Client: My target is an SRCR domain of human scavenger receptor cysteine-rich type 1 protein M160: IRVRGGDTECSGRVEIWHAGSWGTVCDDSWDLAEAEVVCQQLGCGSALAALRDASFGQGTGTIWLDDMRCKGNESFLWDCHAKPWGQSDCGHKEDAGVRCS

My starting antibody Fv is: VH: QVQLVESGGGVVRPGRSLRLSCAASGFTLIKYIMNWVRQAPGKGLEWVAYIHIFKGVTYYRDSVKGRFTISRDDSKNTLYLQMNSLRTEDTAVYYCARLKQFVIGKKGAEPSEDVWGLGTTVTVSS VL: DIVMTQSPLSLSVTPGEPASISCRSSQSLLLLEPFSFLDWYLQKPGHSPQLLIYLGSNRASGVPDRFSGSGSGTEYTLKISRVEAEDVGVYYCMQTYKNPPTFGQGTKLEIK

Modelled complex:
């Protein structure tokens, strides 16, 4: 997992390495709970904001995760409830982002 | 109706302990970043500590680190501030606060709602 | 820590006249235009603080449209287009860009 295009090394569009390629996460149901899991997973402290609508720019490749529903205490983003890997009706105009501490 | 009610303030001598409580109603406390903010008599606002959602990652201002512990009890929907080794400079009104959280998109940010308690007074004097 | 400096520290205004309060930060608070991690609070006499403006320029729910926030980077301004008697109190800017969150010193607004 990594973040790209943000104002710090701990902010940006969320990208996931899966099945041999980098892809993105759709912003459906994306809020602070999902952002917190990402920030903790990156070692970037706690989330300050969750970003929708490709606010940090559109990514490319497969949209790996969609309809994320995290509690906020999961160790990995893919441990949250979500659609199966690669199943999304989203476009990259809906890529999710985070702003960590 | 969303509400925060603090209690547990009082007058104590330096070196003693107090535990502040903040009862939340109208929302589930664990889903929000919760803060303590204080205000010494005649002075400005000063952030003290927060506890983050669910996992409960904490952060403290340097002057209270190691002496104060923020925590919560999910079954009682209550936030706590355990204050040990109190000093005269800790004298203040202590507010429990749910500060705004941000979900941001191209159409703007979600409207933010802050919730503050009325405060509880802590006086540390010889 | 990010230092927040307010100016003026005290302001006396005739009712109906405009007022302007400045806030300077020791580093940029910009997330991405138009959003900055800069909020404005009002503490009325005898009351808890209340949020007026968040993310630089967004009015909180129930805040009259005579209040406006502007600025970016390290300089921010709160404007009141027509000061009313209910606007008396101490105004604070606050940053949440980096931990720890920090407040400005406060600006006391009084009616002449």
């Amino acid at each position: 997992i990594r973040v790209r295009g943000g104002d710090t090394e701990c902010s940006g569009r969320v990208e996931i390495w899966h099945a041999g390629s980098w892809g993105t996460v759709c912003d459906d149901s994306w809020d602070l709970a999902e952002a917190e899991v990402v920030c903790q997973q990156l070692g970037c402290g706690s989330a300050l904001a969750a970003l929708r609508d490709a606010s940090f720019g559109q990514g490319t490749g497969t949209i790996w995760l969609d309809d994320m529903r995290c509690k906020g205490n999961e160790s990995f983003l893919w441990d949250c409830h979500a659609k199966p890997w690669g199943q999304s009706d989203c476009g990259h105009k809906e890529d999710a982002g985070v702003r960590c501490s | 109706q969303v509400q925060l009610v603090e209690s547990g303030g009082g007058v104590v001598r330096p070196g003693r302990s107090l535990r502040l409580s903040c009862a939340a109603s109208g929302f589930t406390l664990i889903k929000y970043i919760m803060n303590w903010v204080r205000q010494a008599p005649g002075k400005g606002l000063e952030w003290v500590a927060y506890i983050h959602i669910f996992k409960g990652v904490t952060y403290y201002r340097d002057s209270v680190k190691g002496r104060f512990t923020i925590s919560r009890d999910d079954s009682k929907n209550t936030l706590y501030l355990q204050m040990n080794s109190l000093r005269t400079e800790d004298t203040a009104v202590y507010y429990c606060a749910r500060l705004k959280q941000f979900v941001i998109g191209k159409k703007g940010a979600e409207p933010s709602e802050d919730v503050w308690g009325l405060g509880t007074t802590v006086t540390v004097s010889s | 820590d990010i230092v927040m400096t307010q100016s003026p520290l005290s302001l006396s205004v005739t009712p109906g006249e405009p007022a302007s309060i400045s806030c300077r930060s020791s580093q940029s608070l910009l997330l991405l235009e138009p959003f900055s991690f800069l909020d404005w609070y009002l503490q009325k006499p005898g009351h808890s603080p209340q949020l007026l403006i968040y993310l630089g320029s967004n009015r909180a729910s129930g805040v009259p449209d005579r209040f406006s926030g502007s600025g970016s980077g390290t300089e921010y301004t709160l404007k009141i287009s027509r000061v009313e008697a209910e606007d008396v109190g101490v105004y604070y800017c606050m940053q949440t860009y980096k931990n720890p969150p920090t407040f400005g010193q406060g600006t006391k607004l009084e009616i002449k």

Where do they meet?

Consultant: Heavy-chain loops cover helical Leu32 and Glu36, the Leu48–Leu51 strand and the Lys71–Asn73 loop. The light chain reaches Asp7, Phe56 and Arg99. Antibody residues take H: or L:, numbered sequentially along each chain; target residues have no prefix. All structures and outcomes here are computed, not measured, and may be mistaken.

Client: Would you keep leucine in place of H:Tyr50 with glycine in place of L:Phe37?

Consultant: Drop them; predicted binding suffers. Glycine gives up the ring's packing against Ala49 and Arg99, and leucine loses tyrosine's faint touch on Ser101. Either loss could be responsible.

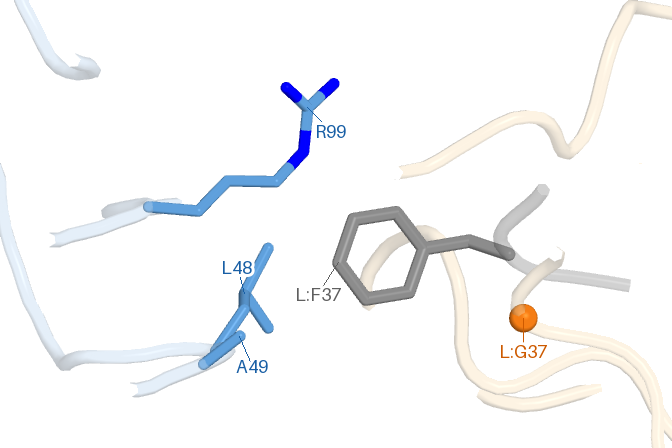
Glycine in place of L:Phe37 near Ala49 and Arg99, with the old side chain gray, the new orange and target residues blue. Dashes in these pictures mark polar contacts in a single prediction; the text counts only contacts that most of the models share.

Client: Does threonine in place of H:Val103 raise affinity?

Consultant: No, predicted affinity is about unchanged, so valine stays. The similarly shaped threonine still meets Arg52 but leaves Asp31, suggesting that contact is dispensable.

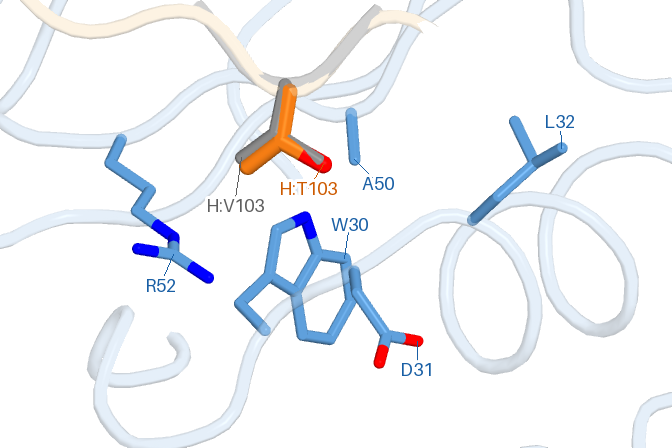
Threonine in place of H:Val103, near Asp31 and Arg52.

Client: Would leucine in place of H:Ile33 with proline in place of H:Lys55 bind less well than the working design?

Consultant: Yes, less well in the model. Position H:33 leaves Leu32 and only grazes Ser46, while proline loses lysine's contact with Asn73. Proline also restricts the backbone, which may distort CDR-H2.

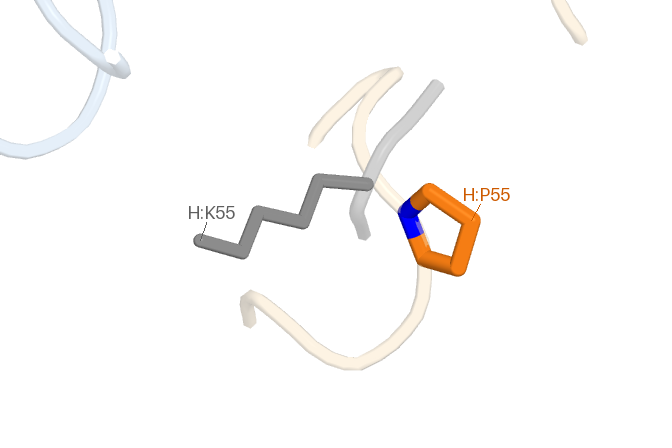
Proline in place of H:Lys55, with the old binder laid onto the new pose.

Client: Should tryptophan in place of H:Ile104 keep, gain or lose binding?

Consultant: It is predicted to lose binding. It preserves the backbone hydrogen bonds to Ala50 and Arg52, still covers Leu51 and adds Ala49. However, H:Lys106 loses its bond to Asp53 and L:Leu32 leaves Ser55, so the bulky ring may displace its neighbours.

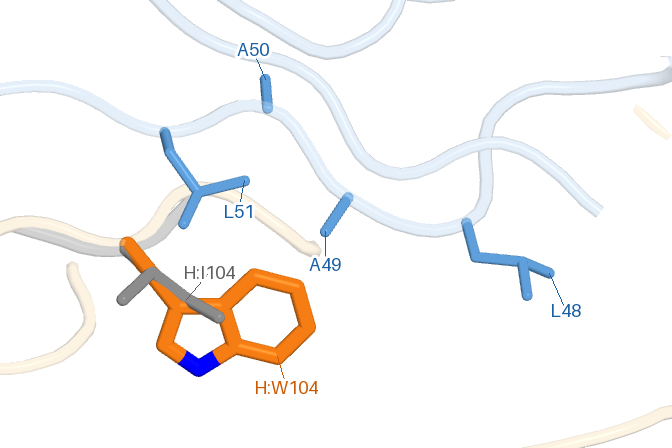
Tryptophan in place of H:Ile104, near Ala49, Ala50 and Leu51.

Client: Is recognition compromised by isoleucine in place of H:Gln101, tyrosine in place of L:Leu30 and lysine in place of L:Leu31?

Consultant: Yes, predicted recognition suffers. Isoleucine retains Leu32 and tyrosine sits more closely on Asp7, but lysine loses leucine's packing against Arg99. Repulsion between positive charges is plausible, though this candidate doesn't isolate it.

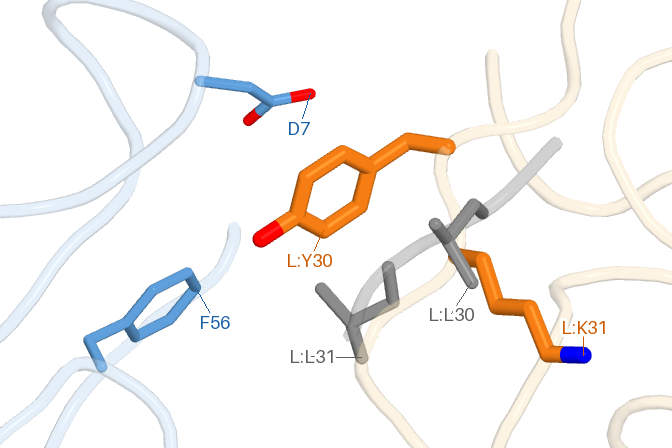
Lysine in place of L:Leu31 and tyrosine in place of L:Leu30, near Asp7 and Phe56, with the old binder overlaid on the new pose.

Client: Would you keep histidine in place of both H:Tyr50 and H:Phe54, with tyrosine in place of H:Val57?

Consultant: Drop them; predicted binding slips slightly. H:His54 adds a hydrogen bond to the Lys71 backbone, and H:Tyr57 bonds to Gln40, which valine only brushes. But H:50 leaves Ser101, and H:Ile33 and H:His52 leave Leu32. New hydrogen bonds need not bring a net gain.

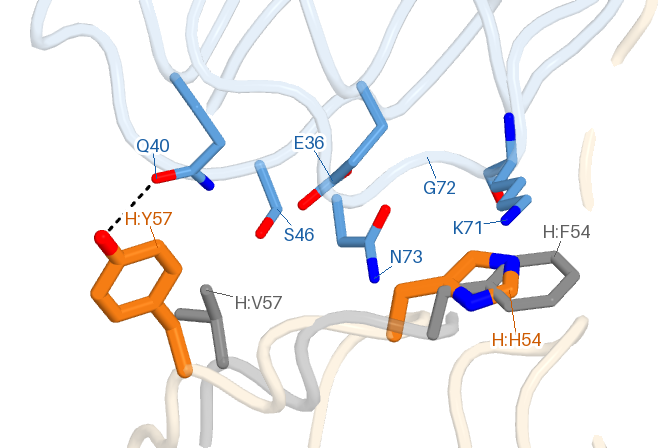
Histidine in place of H:Phe54 and tyrosine in place of H:Val57, near Gln40 and Lys71.

Client: Is serine in place of H:Lys55 a gain-of-affinity mutation?

Consultant: No, computed affinity holds about level, and lysine stays. Serine retains Asn73 and hydrogen-bonds to Glu36, perhaps offset by lost packing on Leu32 elsewhere.

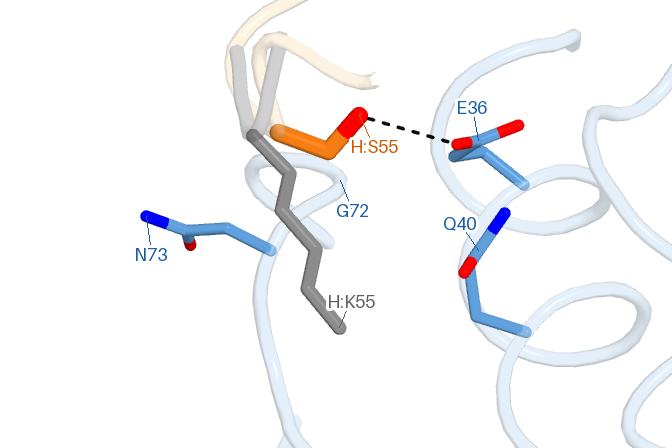
Serine in place of H:Lys55, near Glu36 and Asn73.

Client: Would leucine in place of H:Ile33, alone, bind less well?

Consultant: No, it is predicted to bind better, and it enters the working design. It trades packing on Leu32 for a light touch on Ser46, while H:Gln101 takes over from H:His52 in bonding to the Ala47 backbone. The benefit may therefore be indirect. This also implicates proline in the earlier pairing.

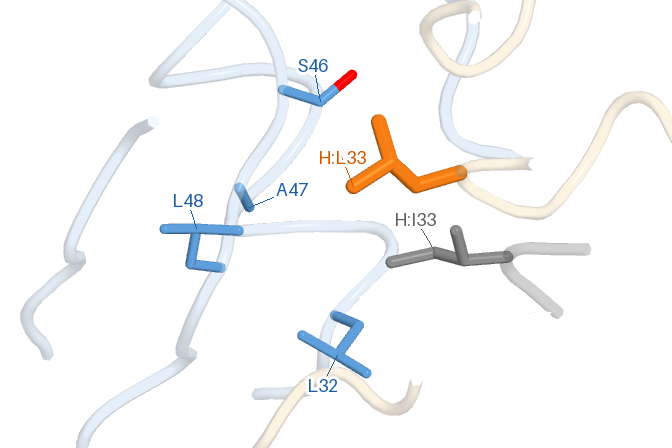
Leucine in place of H:Ile33, near Leu32, Ser46 and Ala47.

Client: What do you expect from isoleucine in place of L:Leu32?

Consultant: A slight predicted gain in binding, so it carries forward. In the working design leucine meets only Phe56; isoleucine also reaches Ser55. Its different branching may fit this loop better.

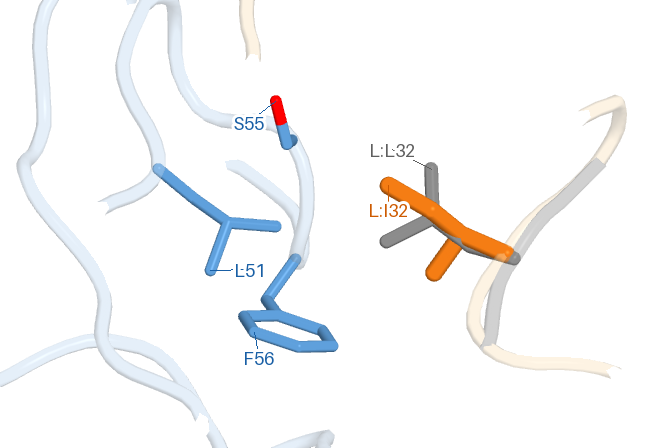
Isoleucine in place of L:Leu32, near Ser55 and Phe56.

Client: Does methionine in place of H:Gln101 compromise recognition?

Consultant: No, modelled recognition is essentially unaffected; glutamine stays. Methionine still lies against Leu32 but lacks the amide that bonds to Ala47. H:His52 picks up that bond, possibly compensating.

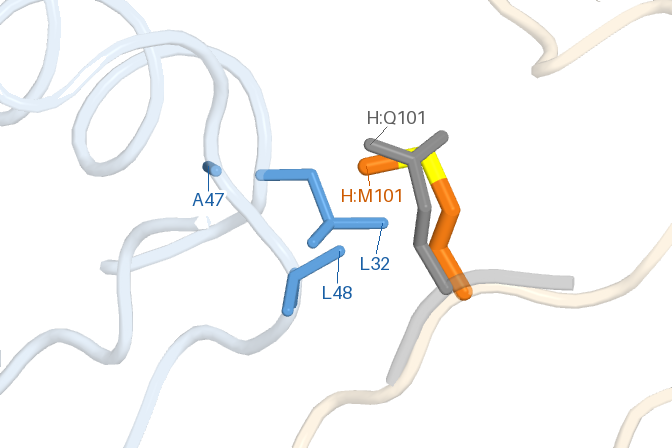
Methionine in place of H:Gln101, near Leu32 and Ala47.

Client: Would you keep valine in place of H:Leu33 with glutamine in place of L:Asn99?

Consultant: Drop them; predicted binding falls sharply. Valine skims Glu36 and Ser46 instead of Ser46 and Leu48, and glutamine just reaches Ser101. Such faint contacts hardly explain the fall, although elsewhere H:Ile104 leaves Leu51 and H:Ile53 loses its backbone bond to Ser46.

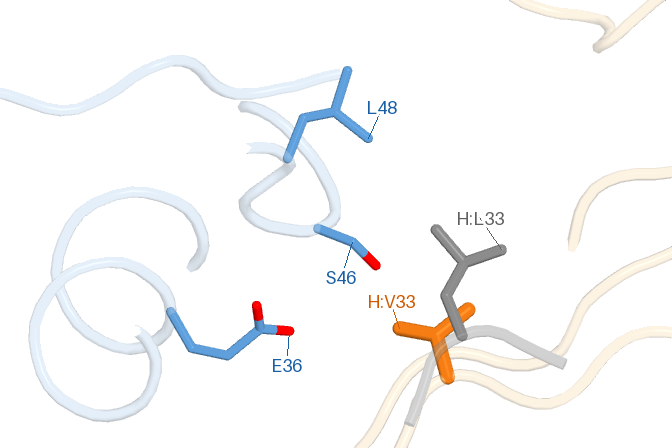
Valine in place of H:Leu33, near Glu36, Ser46 and Leu48.

Client: Does affinity rise with methionine in place of H:Ile53, proline in place of H:Lys100 and threonine in place of H:Ser112?

Consultant: Yes, predicted affinity improves, and all three join the working design. Methionine keeps isoleucine's contacts with Glu36 and Ser46, H:100 stays off the target, and H:112 still grazes Leu32. Nearby, H:His52 gains a bond to Ser101 and H:Phe54 meets Glu36. Proline might stiffen CDR-H3, but no single mutation can take credit.

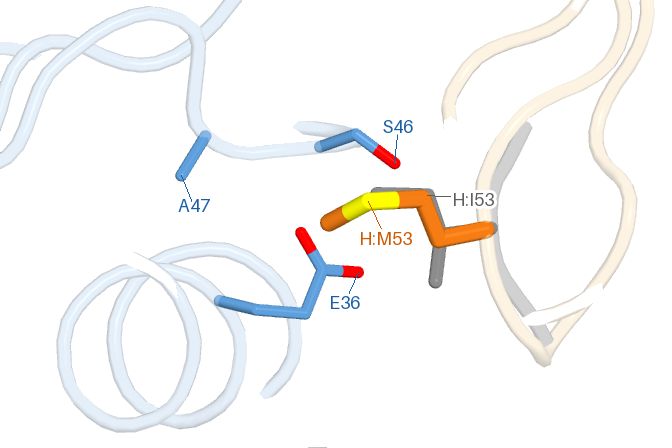
Methionine in place of H:Ile53, near Glu36 and Ser46.

Client: Would a candidate with tyrosine in place of both H:Met53 and H:Lys106, plus asparagine in place of L:Leu30, bind less well?

Consultant: Yes, far less well, by prediction. H:Tyr53 retains Glu36 and extends to Lys71 and Gly72, while H:Phe54 loses Glu36. H:106 still holds Asp53, and L:30 still brushes Asp7. Crowding in CDR-H2 is possible, but the contacts don't explain so large a loss.

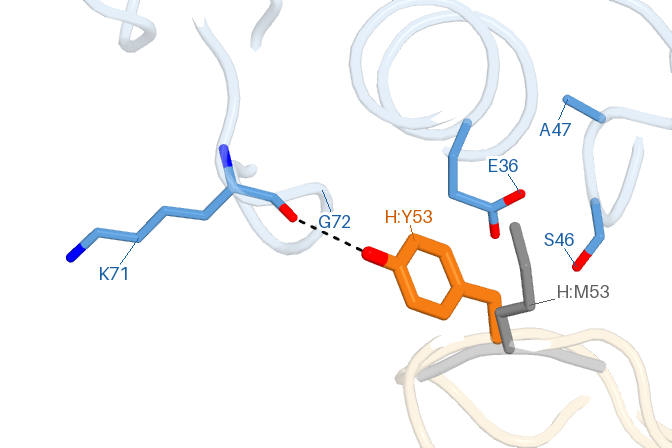
Tyrosine in place of H:Met53, near Glu36, Lys71 and Gly72.

Client: How should binding fare with glutamine in place of both H:Tyr50 and H:Gly105, and tryptophan in place of H:Gln101?

Consultant: It is expected to weaken. Tryptophan spreads from Leu32 onto Asp31 and the strand but forfeits the Ala47 bond. H:Gln105 rests against Arg52 and Asp53, which glycine only skims, and H:50 leaves Ser101. Backbone bonds to Ser46 and Asp53 also vanish, so the added bulk may unseat the loops.

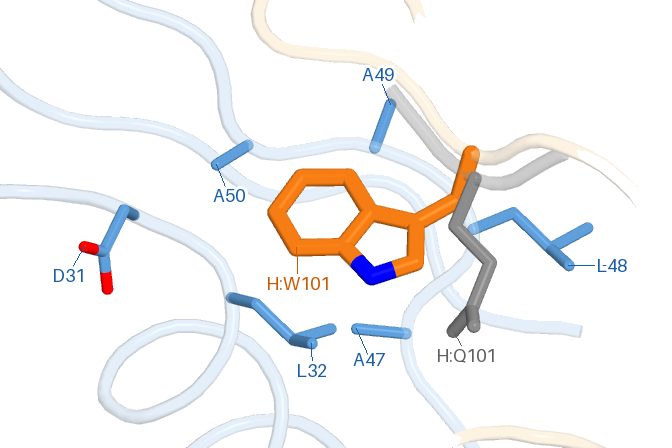
Tryptophan in place of H:Gln101, near Asp31, Leu32 and Ala47–Ala50.

Client: Does glycine in place of H:His52, with leucine in place of L:Phe37, compromise recognition?

Consultant: No, predicted recognition improves slightly, and both are kept. Leucine preserves the ring's contacts with Leu48 and Arg99. Glycine gives up histidine's hold on Gly45 and Ser101, but H:Val57 and H:Tyr50 respectively take over, and H:Met53 reaches Leu32. The loop may settle better, though neither mutation is isolated.

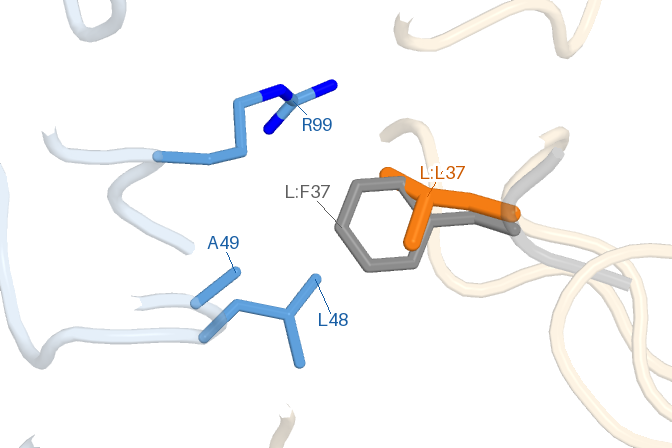
Leucine in place of L:Phe37, near Leu48 and Arg99.

Client: Would you keep phenylalanine in place of L:Leu31?

Consultant: Either way; predicted binding hardly shifts, so leucine stays. The ring retains Arg99 and adds Leu51, but L:Leu37 loses Arg99, perhaps cancelling any benefit.

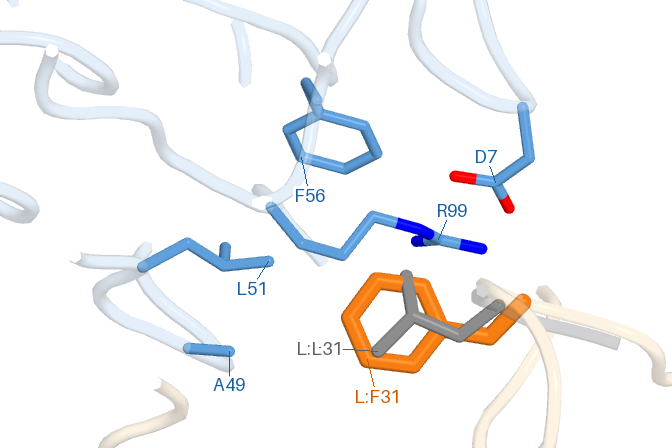
Phenylalanine in place of L:Leu31, near Leu51 and Arg99.

Client: Which candidate ranks highest overall?

Consultant: This one, with a confidently modelled interface and far better predicted binding than the start: VH: QVQLVESGGGVVRPGRSLRLSCAASGFTLIKYLMNWVRQAPGKGLEWVAYIGMFKGVTYYRDSVKGRFTISRDDSKNTLYLQMNSLRTEDTAVYYCARLPQFVIGKKGAEPTEDVWGLGTTVTVSS VL: DIVMTQSPLSLSVTPGEPASISCRSSQSLLLIEPFSLLDWYLQKPGHSPQLLIYLGSNRASGVPDRFSGSGSGTEYTLKISRVEAEDVGVYYCMQTYKNPPTFGQGTKLEIK

It carries H:Leu33, H:Gly52, H:Met53, H:Pro100, H:Thr112, L:Ile32 and L:Leu37.

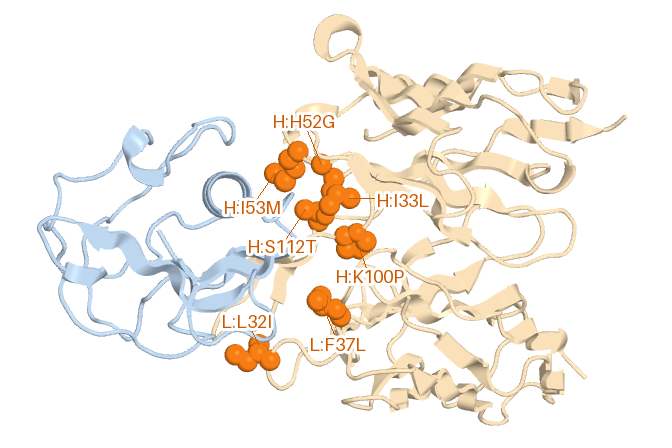
The final complex, target pale blue and binder pale orange, with side chains that differ from the start as orange spheres.

Client: What does this target want from a binder?

Consultant: The predictions favor a CDR-H3 whose backbone, at H:Phe102 and H:Ile104, pairs with Leu48, Ala50 and Arg52, with H:Lys106 bonding to Asp53. Around it they favor medium-sized hydrophobic side chains: H:Ile104 on Leu51, H:Met53 on Leu32 and Glu36, L:Ile32 on Ser55 and Phe56, and L:Leu31 and L:Leu37 against Arg99. Leucine is preferred at H:33 despite little direct contact.

Aromatics complete the interface, with H:Phe54 on the Lys71 loop, H:Tyr50 bonding to Ser101 and L:Tyr97 to Asp7. Glycine is acceptable at H:52, as are serine at H:55, methionine at H:101 and threonine at H:103.

They argue against tryptophan at H:104 and probably proline at H:55. With less certainty, because other mutations accompany them, they also disfavor valine at H:33, large rings at H:53 and H:101, lysine at L:31 and glycine at L:37.